# Editing a nanobody against the bacterial protease Prp

The starting design was a 112-residue nanobody, set mainly by its CDR3 loop against the strands of Prp, a bacterial ribosomal processing cysteine protease.

Target: MTRVVYKKNHGHYFECTGHSNYDQNGKDLVCAAVSTLCCTLANSLMEKGIEPIAYEDGAVVIRTSEEDLETSTIFHTVMIGFDCLAEQYGDYIEIF

Starting design: EVQLVESGGGLVQAGGSLRLSCVASGITSDLANMAWYRQPPGNERDWVATILPSSTNLADSVKGRFTVSRDNAKNTLYLQMNSLEPEDTATYYCWDIRENIWGQGTLVTVSS

Here is the predicted structure of the unmutated complex.
Amino acid sequence: MTRVVYKKNHGHYFECTGHSNYDQNGKDLVCAAVSTLCCTLANSLMEKGIEPIAYEDGAVVIRTSEEDLETSTIFHTVMIGFDCLAEQYGDYIEIF
Amino acid sequence: EVQLVESGGGLVQAGGSLRLSCVASGITSDLANMAWYRQPPGNERDWVATILPSSTNLADSVKGRFTVSRDNAKNTLYLQMNSLEPEDTATYYCWDIRENIWGQGTLVTVSS
Repeated sequence: MTRVVYKKNHGHYFECTGHSNYDQNGKDLVCAAVSTLCCTLANSLMEKGIEPIAYEDGAVVIRTSEEDLETSTIFHTVMIGFDCLAEQYGDYIEIF
Repeated sequence: EVQLVESGGGLVQAGGSLRLSCVASGITSDLANMAWYRQPPGNERDWVATILPSSTNLADSVKGRFTVSRDNAKNTLYLQMNSLEPEDTATYYCWDIRENIWGQGTLVTVSS
């Protein structure tokens, strides 16, 4: 089960943890899609000088006080991606 | 609502030890993603430690002297501070990173 948390509480908070368990053969389509979205978010923010708290296998955690339009748009866009995944693969992804 | 309450601060001689506690109340905090910060008198808050389920990271200035731990049964986060120096004098805060909630702080004064 992949767990995604996104909160707008005086800035932005993002957390992605866990395993999807969709495909046990290492070609997990859900895991690949989640990894791509996390990578996109983390790298887009690092280009702006926003460093993740954690960016490693099994855990992506990002907290920023930045509330400018560009930063907010990056989070919004990536969260739309997670919403699309959860709509199709809701047994493997929970969004909080 | 989630509340964080720090305790265990006080006056201690250089070279001494203190153990700070951060007790979480409320149903929404599981202490999964937490941090310790400190604010020296008249200065900005400085990062001390980050505690995640998979890892613990400490600032270079406190590595080897401070350790962190968690007791989920008591909903409590701990900061063990050893070999205290006057430079460690500060108000210490715990931070629930996910909920963006800070405790009120506990004052640590290290005398030389």

Every structure and binding outcome here was computed, not measured. Numbering is sequential along each chain, not an antibody scheme.

In CDR3, Trp95 and Asn100 lay against target Arg63, and Ile97 against target Tyr13, Ile53 and Arg63. Arg98 formed a salt bridge with target Glu15, close to the like charge of target Arg3. In CDR1, Asn33 hydrogen-bonded to target Tyr13 and Glu15.

## Arg98Pro/Asn100Glu

Besides its salt bridge, Arg98 made backbone hydrogen bonds with target Asn9 and Arg63, while Asn100 bonded to that asparagine's backbone. With Arg98Pro/Asn100Glu, predicted binding went down. The variant could not be placed reliably. Proline lacks an amide hydrogen and may have disrupted the backbone pairing.

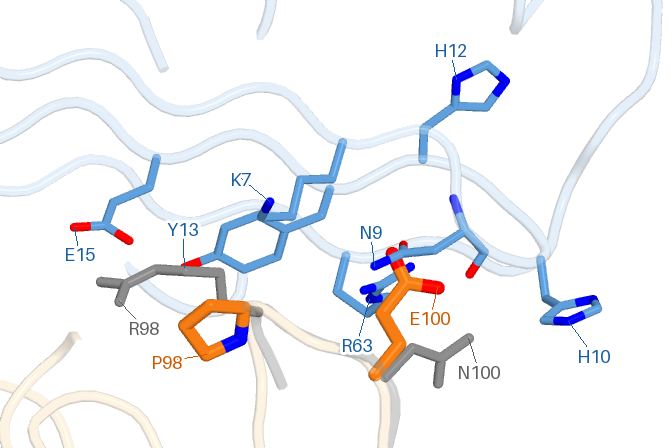
Arg98Pro/Asn100Glu laid onto the earlier pose near target Asn9, Glu15 and Arg63, with old side chains gray, new ones orange and target residues blue. Each close-up shows one of several predicted models, with close polar atoms joined by dashes; the text follows the consensus of the predictions, so the two can differ.

## Ser54Pro/Ile97Pro/Glu99Asp

Ser54 grazed target Glu56 and Ala59, Ile97 had a backbone hydrogen bond with target Arg63, and Glu99 brushed target Lys7. Applied to the running best, these edits were predicted to disfavor binding. No dependable pose emerged, perhaps because prolines constrained the loops.

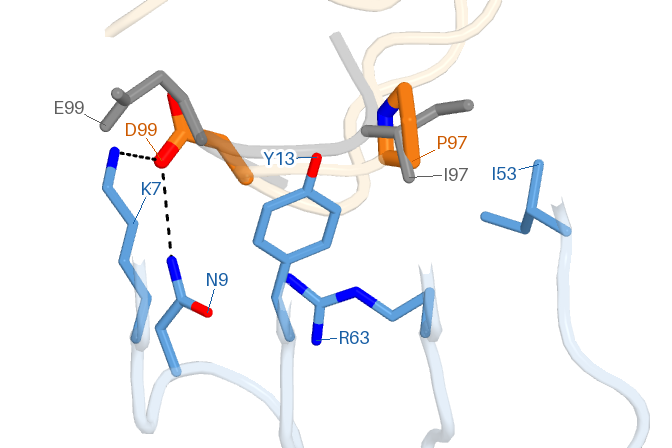
Ile97Pro and Glu99Asp with target Lys7, Tyr13, Ile53 and Arg63.

## Asn33Lys/Thr50Glu/Asn100Phe

Asn33 and Asn100 both made hydrogen bonds, whereas Thr50 just reached target Ile53. The computed change was a large decrease in binding. The pose was uncertain, but burying new charges near hydrophobic residues could have been costly.

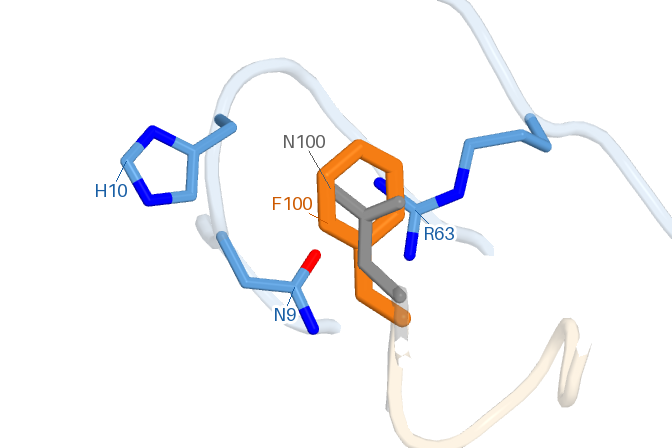
Asn100Phe laid onto the earlier pose beside target Asn9, His10 and Arg63.

## Leu52Phe/Ile97Pro

Leu52 skimmed target Ile53 and Ala54, and Ile97 sat in the middle of the contact. When this pair was introduced, modelled binding declined. Both Pro97 variants lacked a convincing pose, hinting that this position needed an ordinary backbone.

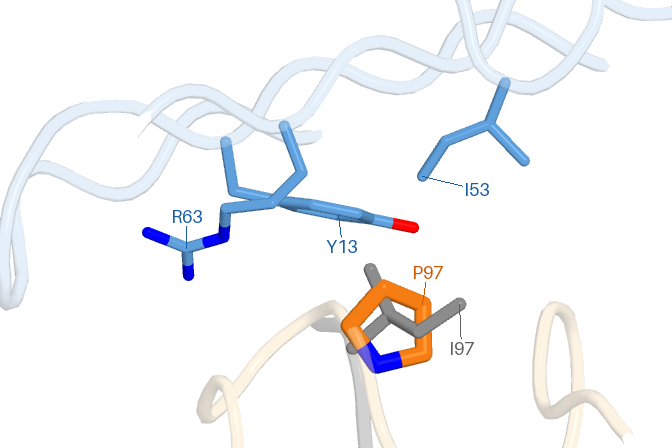
Ile97Pro with target Tyr13, Ile53 and Arg63.

## Ser54Gly/Arg98Lys/Asn100Asp

These edits replaced the lightly engaged Ser54, the salt-bridging Arg98 and the hydrogen-bonding Asn100. Given all three, expected binding dropped. With no trustworthy pose, the contacts offered no explanation.

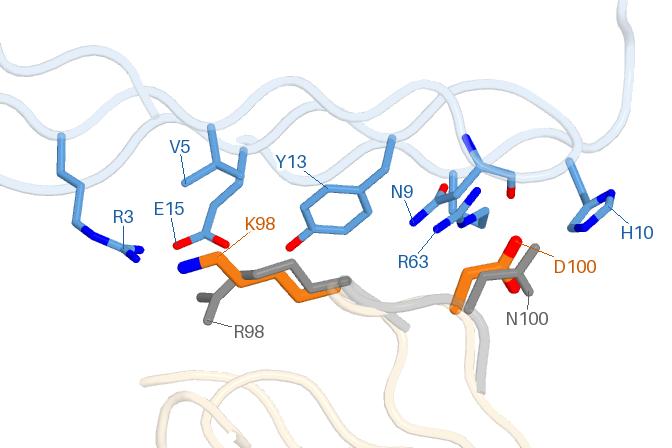
Arg98Lys and Asn100Asp laid onto the earlier pose near target Asn9, Tyr13, Glu15 and Arg63.

## Asn33Val/Ser55Gly

Asn33 bonded to target Tyr13 and Glu15, and Ser55 grazed target Glu56. The variant was a predicted improvement and became the running best.

Val33 only brushed target Tyr13, Glu15 and Val61, and Gly55 made no lasting contact. Trp95 gained packing on target Ile53, Asn100 traded its bond to target Asn9 for one to Ser65, and Arg98 eased off target Lys7. A small nonpolar residue may have let the binder settle better, though the glycine could also have contributed.

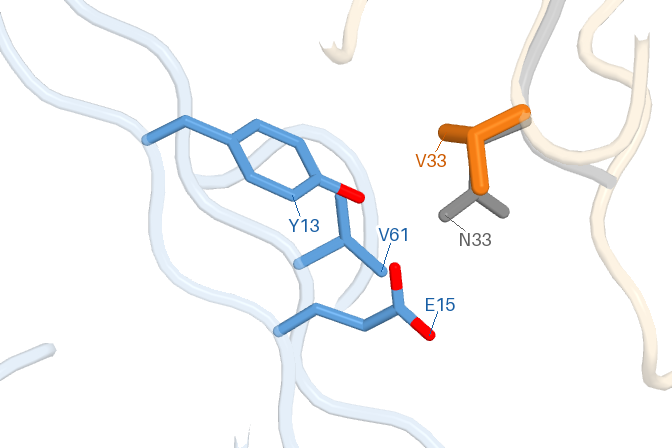
Asn33Val with target Tyr13, Glu15 and Val61.

## Ser54Thr/Asn57Lys

Ser54 and Asn57, both in CDR2, were in marginal contact with target Glu56. With these edits, predicted binding went up, and both were carried forward. Thr54 remained peripheral, but Lys57 formed a salt bridge with that glutamate, the likeliest source of the gain.

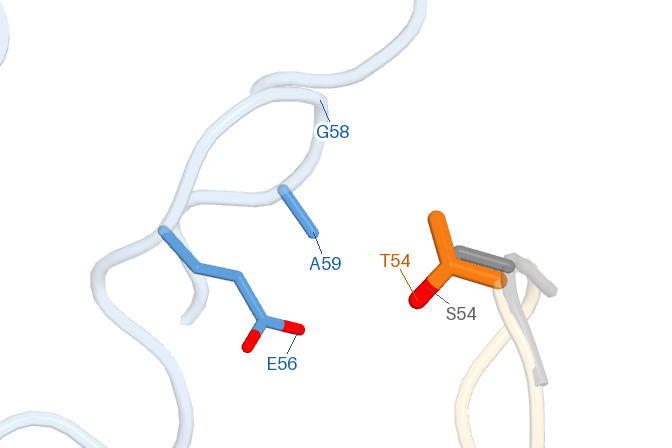
Ser54Thr with target Glu56, Gly58 and Ala59.

## Lys57Glu/Arg98Lys

Lys57 and Arg98 paired with target Glu56 and Glu15, respectively. Applied to the running best, the edits strongly disfavored modelled binding. Lys98 kept its salt bridge, but Glu57 faced a like charge, and Asn100 lost its hold on target His10. Repulsion at position 57 was the more plausible cause.

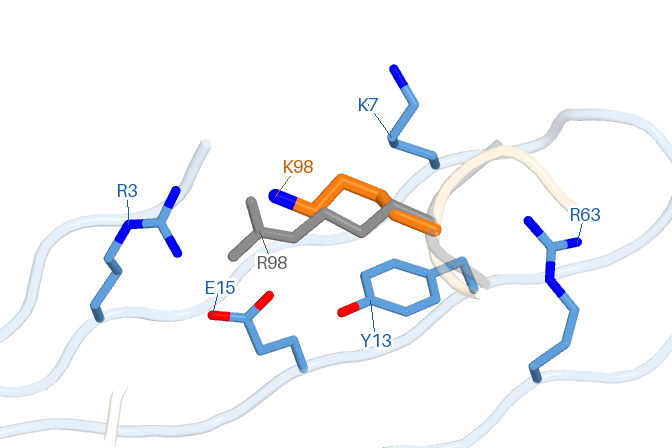
Arg98Lys with target Arg3, Lys7, Tyr13, Glu15 and Arg63.

## Trp95Ile/Glu99Asn/Asn100Gln

In the running best, Trp95 covered target Ile53 and Arg63, Glu99 paired with target Lys7 and bonded to Asn9, and Asn100 hydrogen-bonded to target Ser65 and the His10 backbone. The computed effect was a large decrease in binding. Ile95 fell short of the target, Asn99 had no salt bridge, and Gln100 packed without hydrogen bonds. Any of these losses could have mattered.

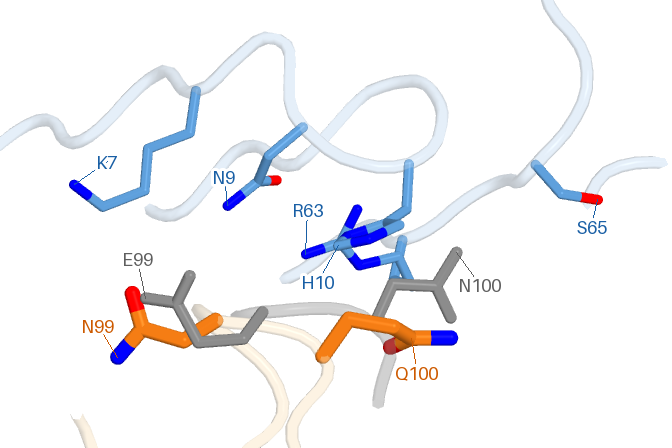
Glu99Asn and Asn100Gln with target Lys7, Asn9, His10 and Ser65.

## Thr54Ile/Glu99Thr/Asn100Ile

Thr54 sat lightly by target Gly58, while Glu99 and Asn100 held the target's Lys7 to His10 stretch. Once these edits were introduced, predicted binding declined sharply. No reliable pose was found, possibly because the replacements could not reproduce those polar contacts.

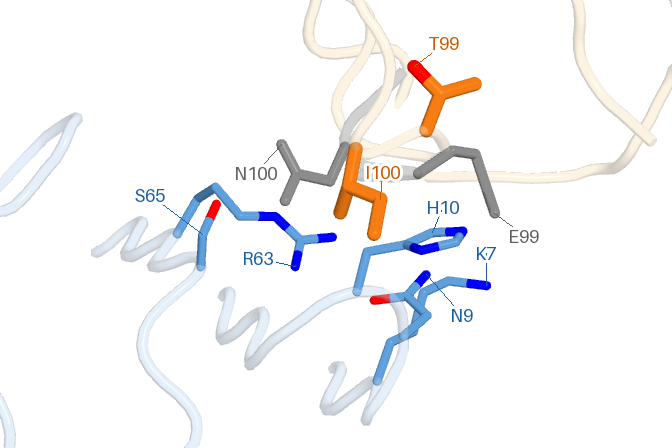
Glu99Thr and Asn100Ile laid onto the earlier pose near target Lys7, Asn9, His10 and Ser65.

## Arg98Lys/Asn100Asp

Arg98 paired with target Glu15, and Asn100 bonded to target His10 and Ser65. Given these edits, expected binding stayed about level, and the running best was retained. Lys98 lost the salt bridge but kept its backbone bonds and packed against target Lys7 and Tyr13. Asp100 still bonded to target His10. The backbone pairing at 98 may therefore have mattered more than the salt bridge.

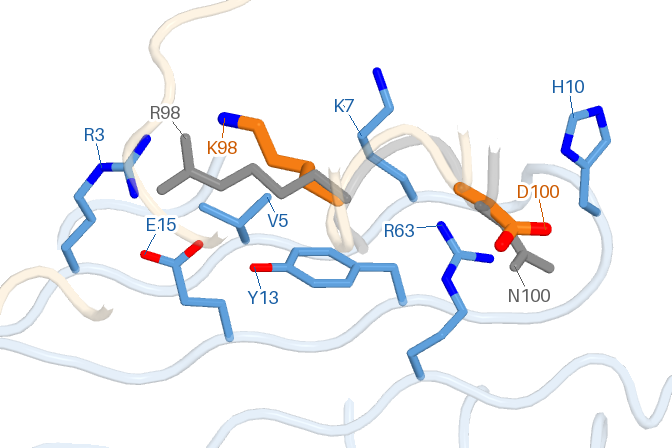
Arg98Lys and Asn100Asp with target Lys7, His10, Tyr13, Glu15 and Arg63.

## Lys57Gln/Arg98Glu

Lys57 and Arg98 each faced a target glutamate. This variant was a predicted regression from the running best. Gln57 lost the salt bridge to target Glu56, while Glu98 gained one to target Lys7 but sat near target Glu15. The new pairing apparently did not repay the lost attractions and added repulsion.

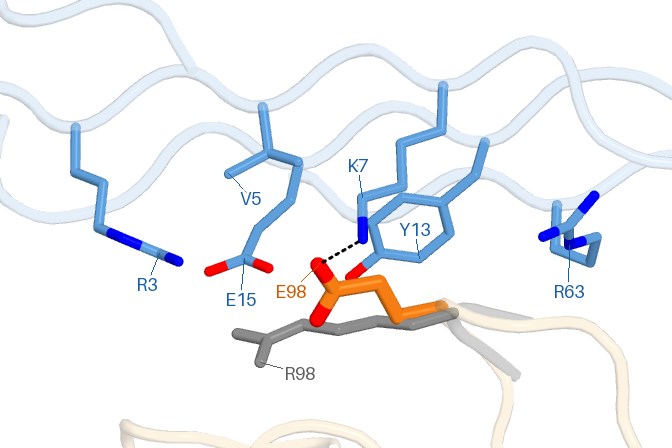
Arg98Glu with target Arg3, Lys7, Tyr13 and Glu15.

## Leu52Phe/Asn100Phe/Ile101Arg

Leu52 rested on target Ala54 and Val61, Asn100 bonded to target His10 and Ser65, and Ile101 grazed that histidine. Modelled binding went down steeply. Phe52 lay across target Ala54, Glu56 and Ala59, and Lys57 lost its salt bridge, perhaps displaced by the ring. Phe100 made no hydrogen bonds, Arg101 stayed peripheral, and Trp95 left target Ile53.

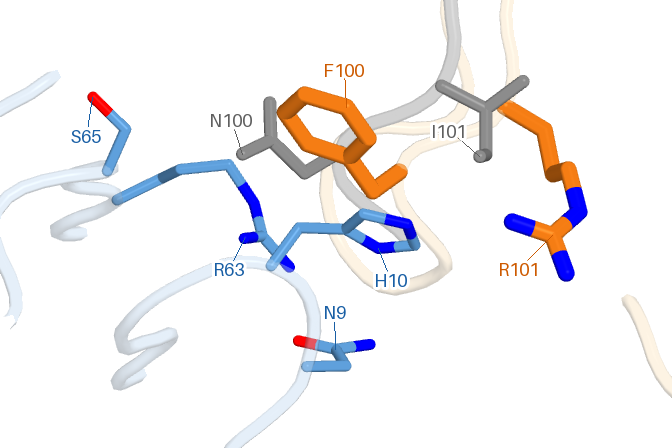
Asn100Phe and Ile101Arg with target Asn9, His10, Arg63 and Ser65.

## Thr50Ile/Ile97Met

Thr50 brushed target Ile53, while Ile97 nestled among target Tyr13, Ile53 and Arg63. The pair was predicted to disfavor binding. Ile50 now packed on target Ile53, but Trp95 no longer did, and Met97 lost the packing against target Tyr13 and Arg63. Branched isoleucine probably filled that space better than flexible methionine.

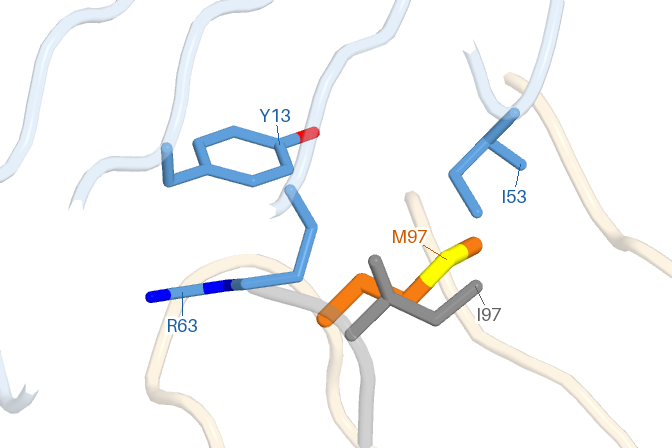
Ile97Met with target Tyr13, Ile53 and Arg63.

## Leu52Ile/Pro53Asp/Ile101Ser

Leu52 lay on target Ala54 and Val61, with Pro53 just touching target Glu15, and Ile101 target His10. The computed result was a large decrease in binding. Ile52 made only glancing contact, Asp53 and Ser101 made nothing steady, and Trp95 came off target Ile53. Changing the leucine and rigid proline may have unseated CDR2.

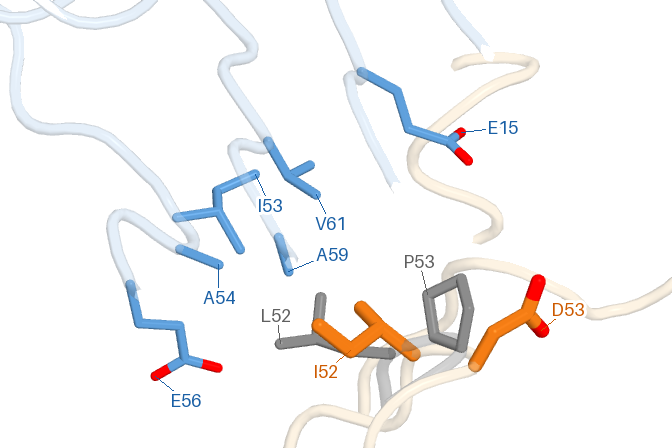
Leu52Ile and Pro53Asp with target Glu15, Ala54, Glu56 and Val61.

## Val33Asn/Asn100Asp

Val33 sat loosely by target Tyr13, Glu15 and Val61, and Asn100 bonded to target His10 and Ser65. When these edits were introduced, predicted binding declined markedly. Asn33 regained its original hydrogen bonds, and Asp100 made the same contacts as in the neutral Arg98Lys/Asn100Asp variant. That pointed to position 33, where the bonds may not have repaid stripping water from an amide.

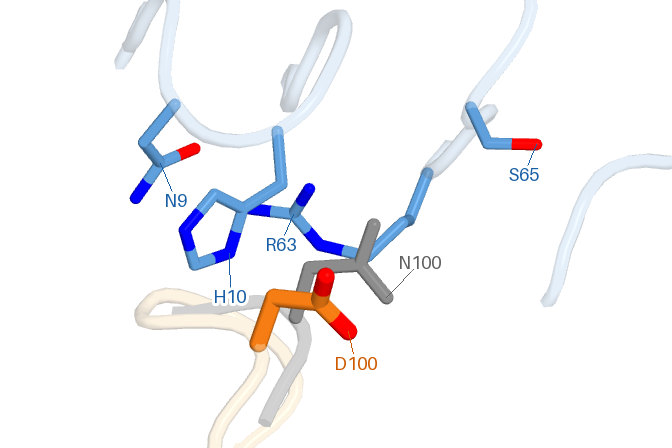
Asn100Asp with target Asn9, His10, Arg63 and Ser65.

## Ala32Glu/Met34Ala/Thr56Ala

None of the binder's Ala32, Met34 and Thr56 had a lasting target contact. Given these edits, expected binding rose, and the variant became the running best. The new residues also stayed clear of the target, but Pro53 now packed on target Thr17. A shift in loop shape was possible, though the contacts explained little.

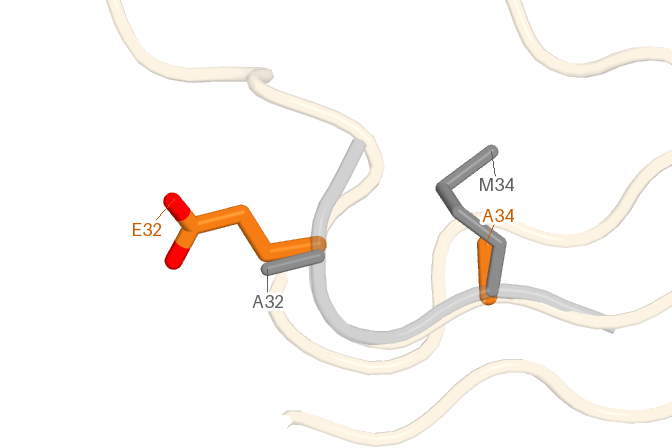
Ala32Glu and Met34Ala, with no target residue close enough to draw.

## Leu52Ile/Glu99Tyr

Leu52 rested on target Ala54, and Glu99 engaged target Lys7 and Asn9. The variant was a large predicted regression. Ile52 loosened, Tyr99 lay against the lysine without a salt bridge, and Asn100 lost target His10. As in the other Ile52 variant, Trp95 left target Ile53, suggesting that leucine's shape helped seat the binder.

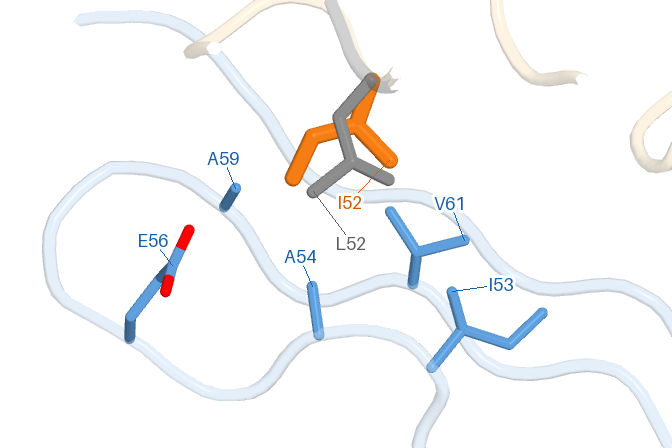
Leu52Ile with target Ile53, Ala54, Glu56 and Val61.

## The final design

The overall best carried Ala32Glu/Asn33Val/Met34Ala/Ser54Thr/Ser55Gly/Thr56Ala/Asn57Lys and left CDR3 unchanged. It was predicted to bind far better than the start, with a confidently modelled interface.

Final design: EVQLVESGGGLVQAGGSLRLSCVASGITSDLEVAAWYRQPPGNERDWVATILPTGAKLADSVKGRFTVSRDNAKNTLYLQMNSLEPEDTATYYCWDIRENIWGQGTLVTVSS

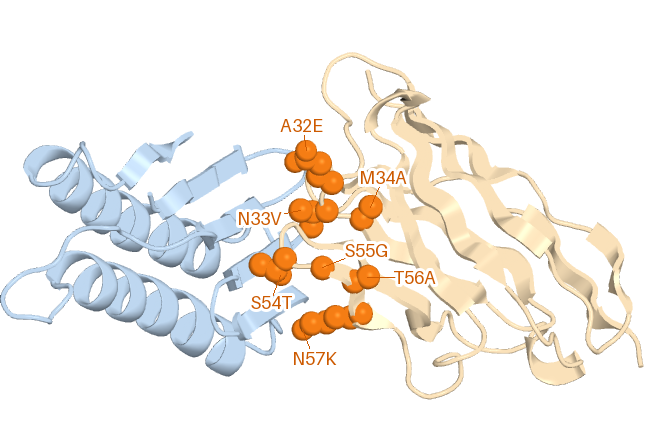
The final complex, target pale blue and binder pale orange, with side chains that differ from the start as orange spheres.

## What this target wants from a binder

Edits always came in groups, so preferences at single positions remain inferences. The predictions favored a CDR3 core with a large aromatic at 95 and a branched hydrophobe at 97, covering target Ile53 and Arg63, with the latter also on target Tyr13. Position 98 suited a long basic residue with its backbone free to bond to target Asn9 and Arg63. Glutamate at 99 complemented target Lys7, and a short polar residue at 100, preferably asparagine, engaged target His10.

Around that core, they favored valine over asparagine at 33, leucine at 52 against target Ala54, proline at 53 against target Thr17, and lysine at 57 opposite target Glu56. They disfavored variants with proline at 97 or 98, acids at 57 or 98, hydrophobes at 100, or no acid at 99.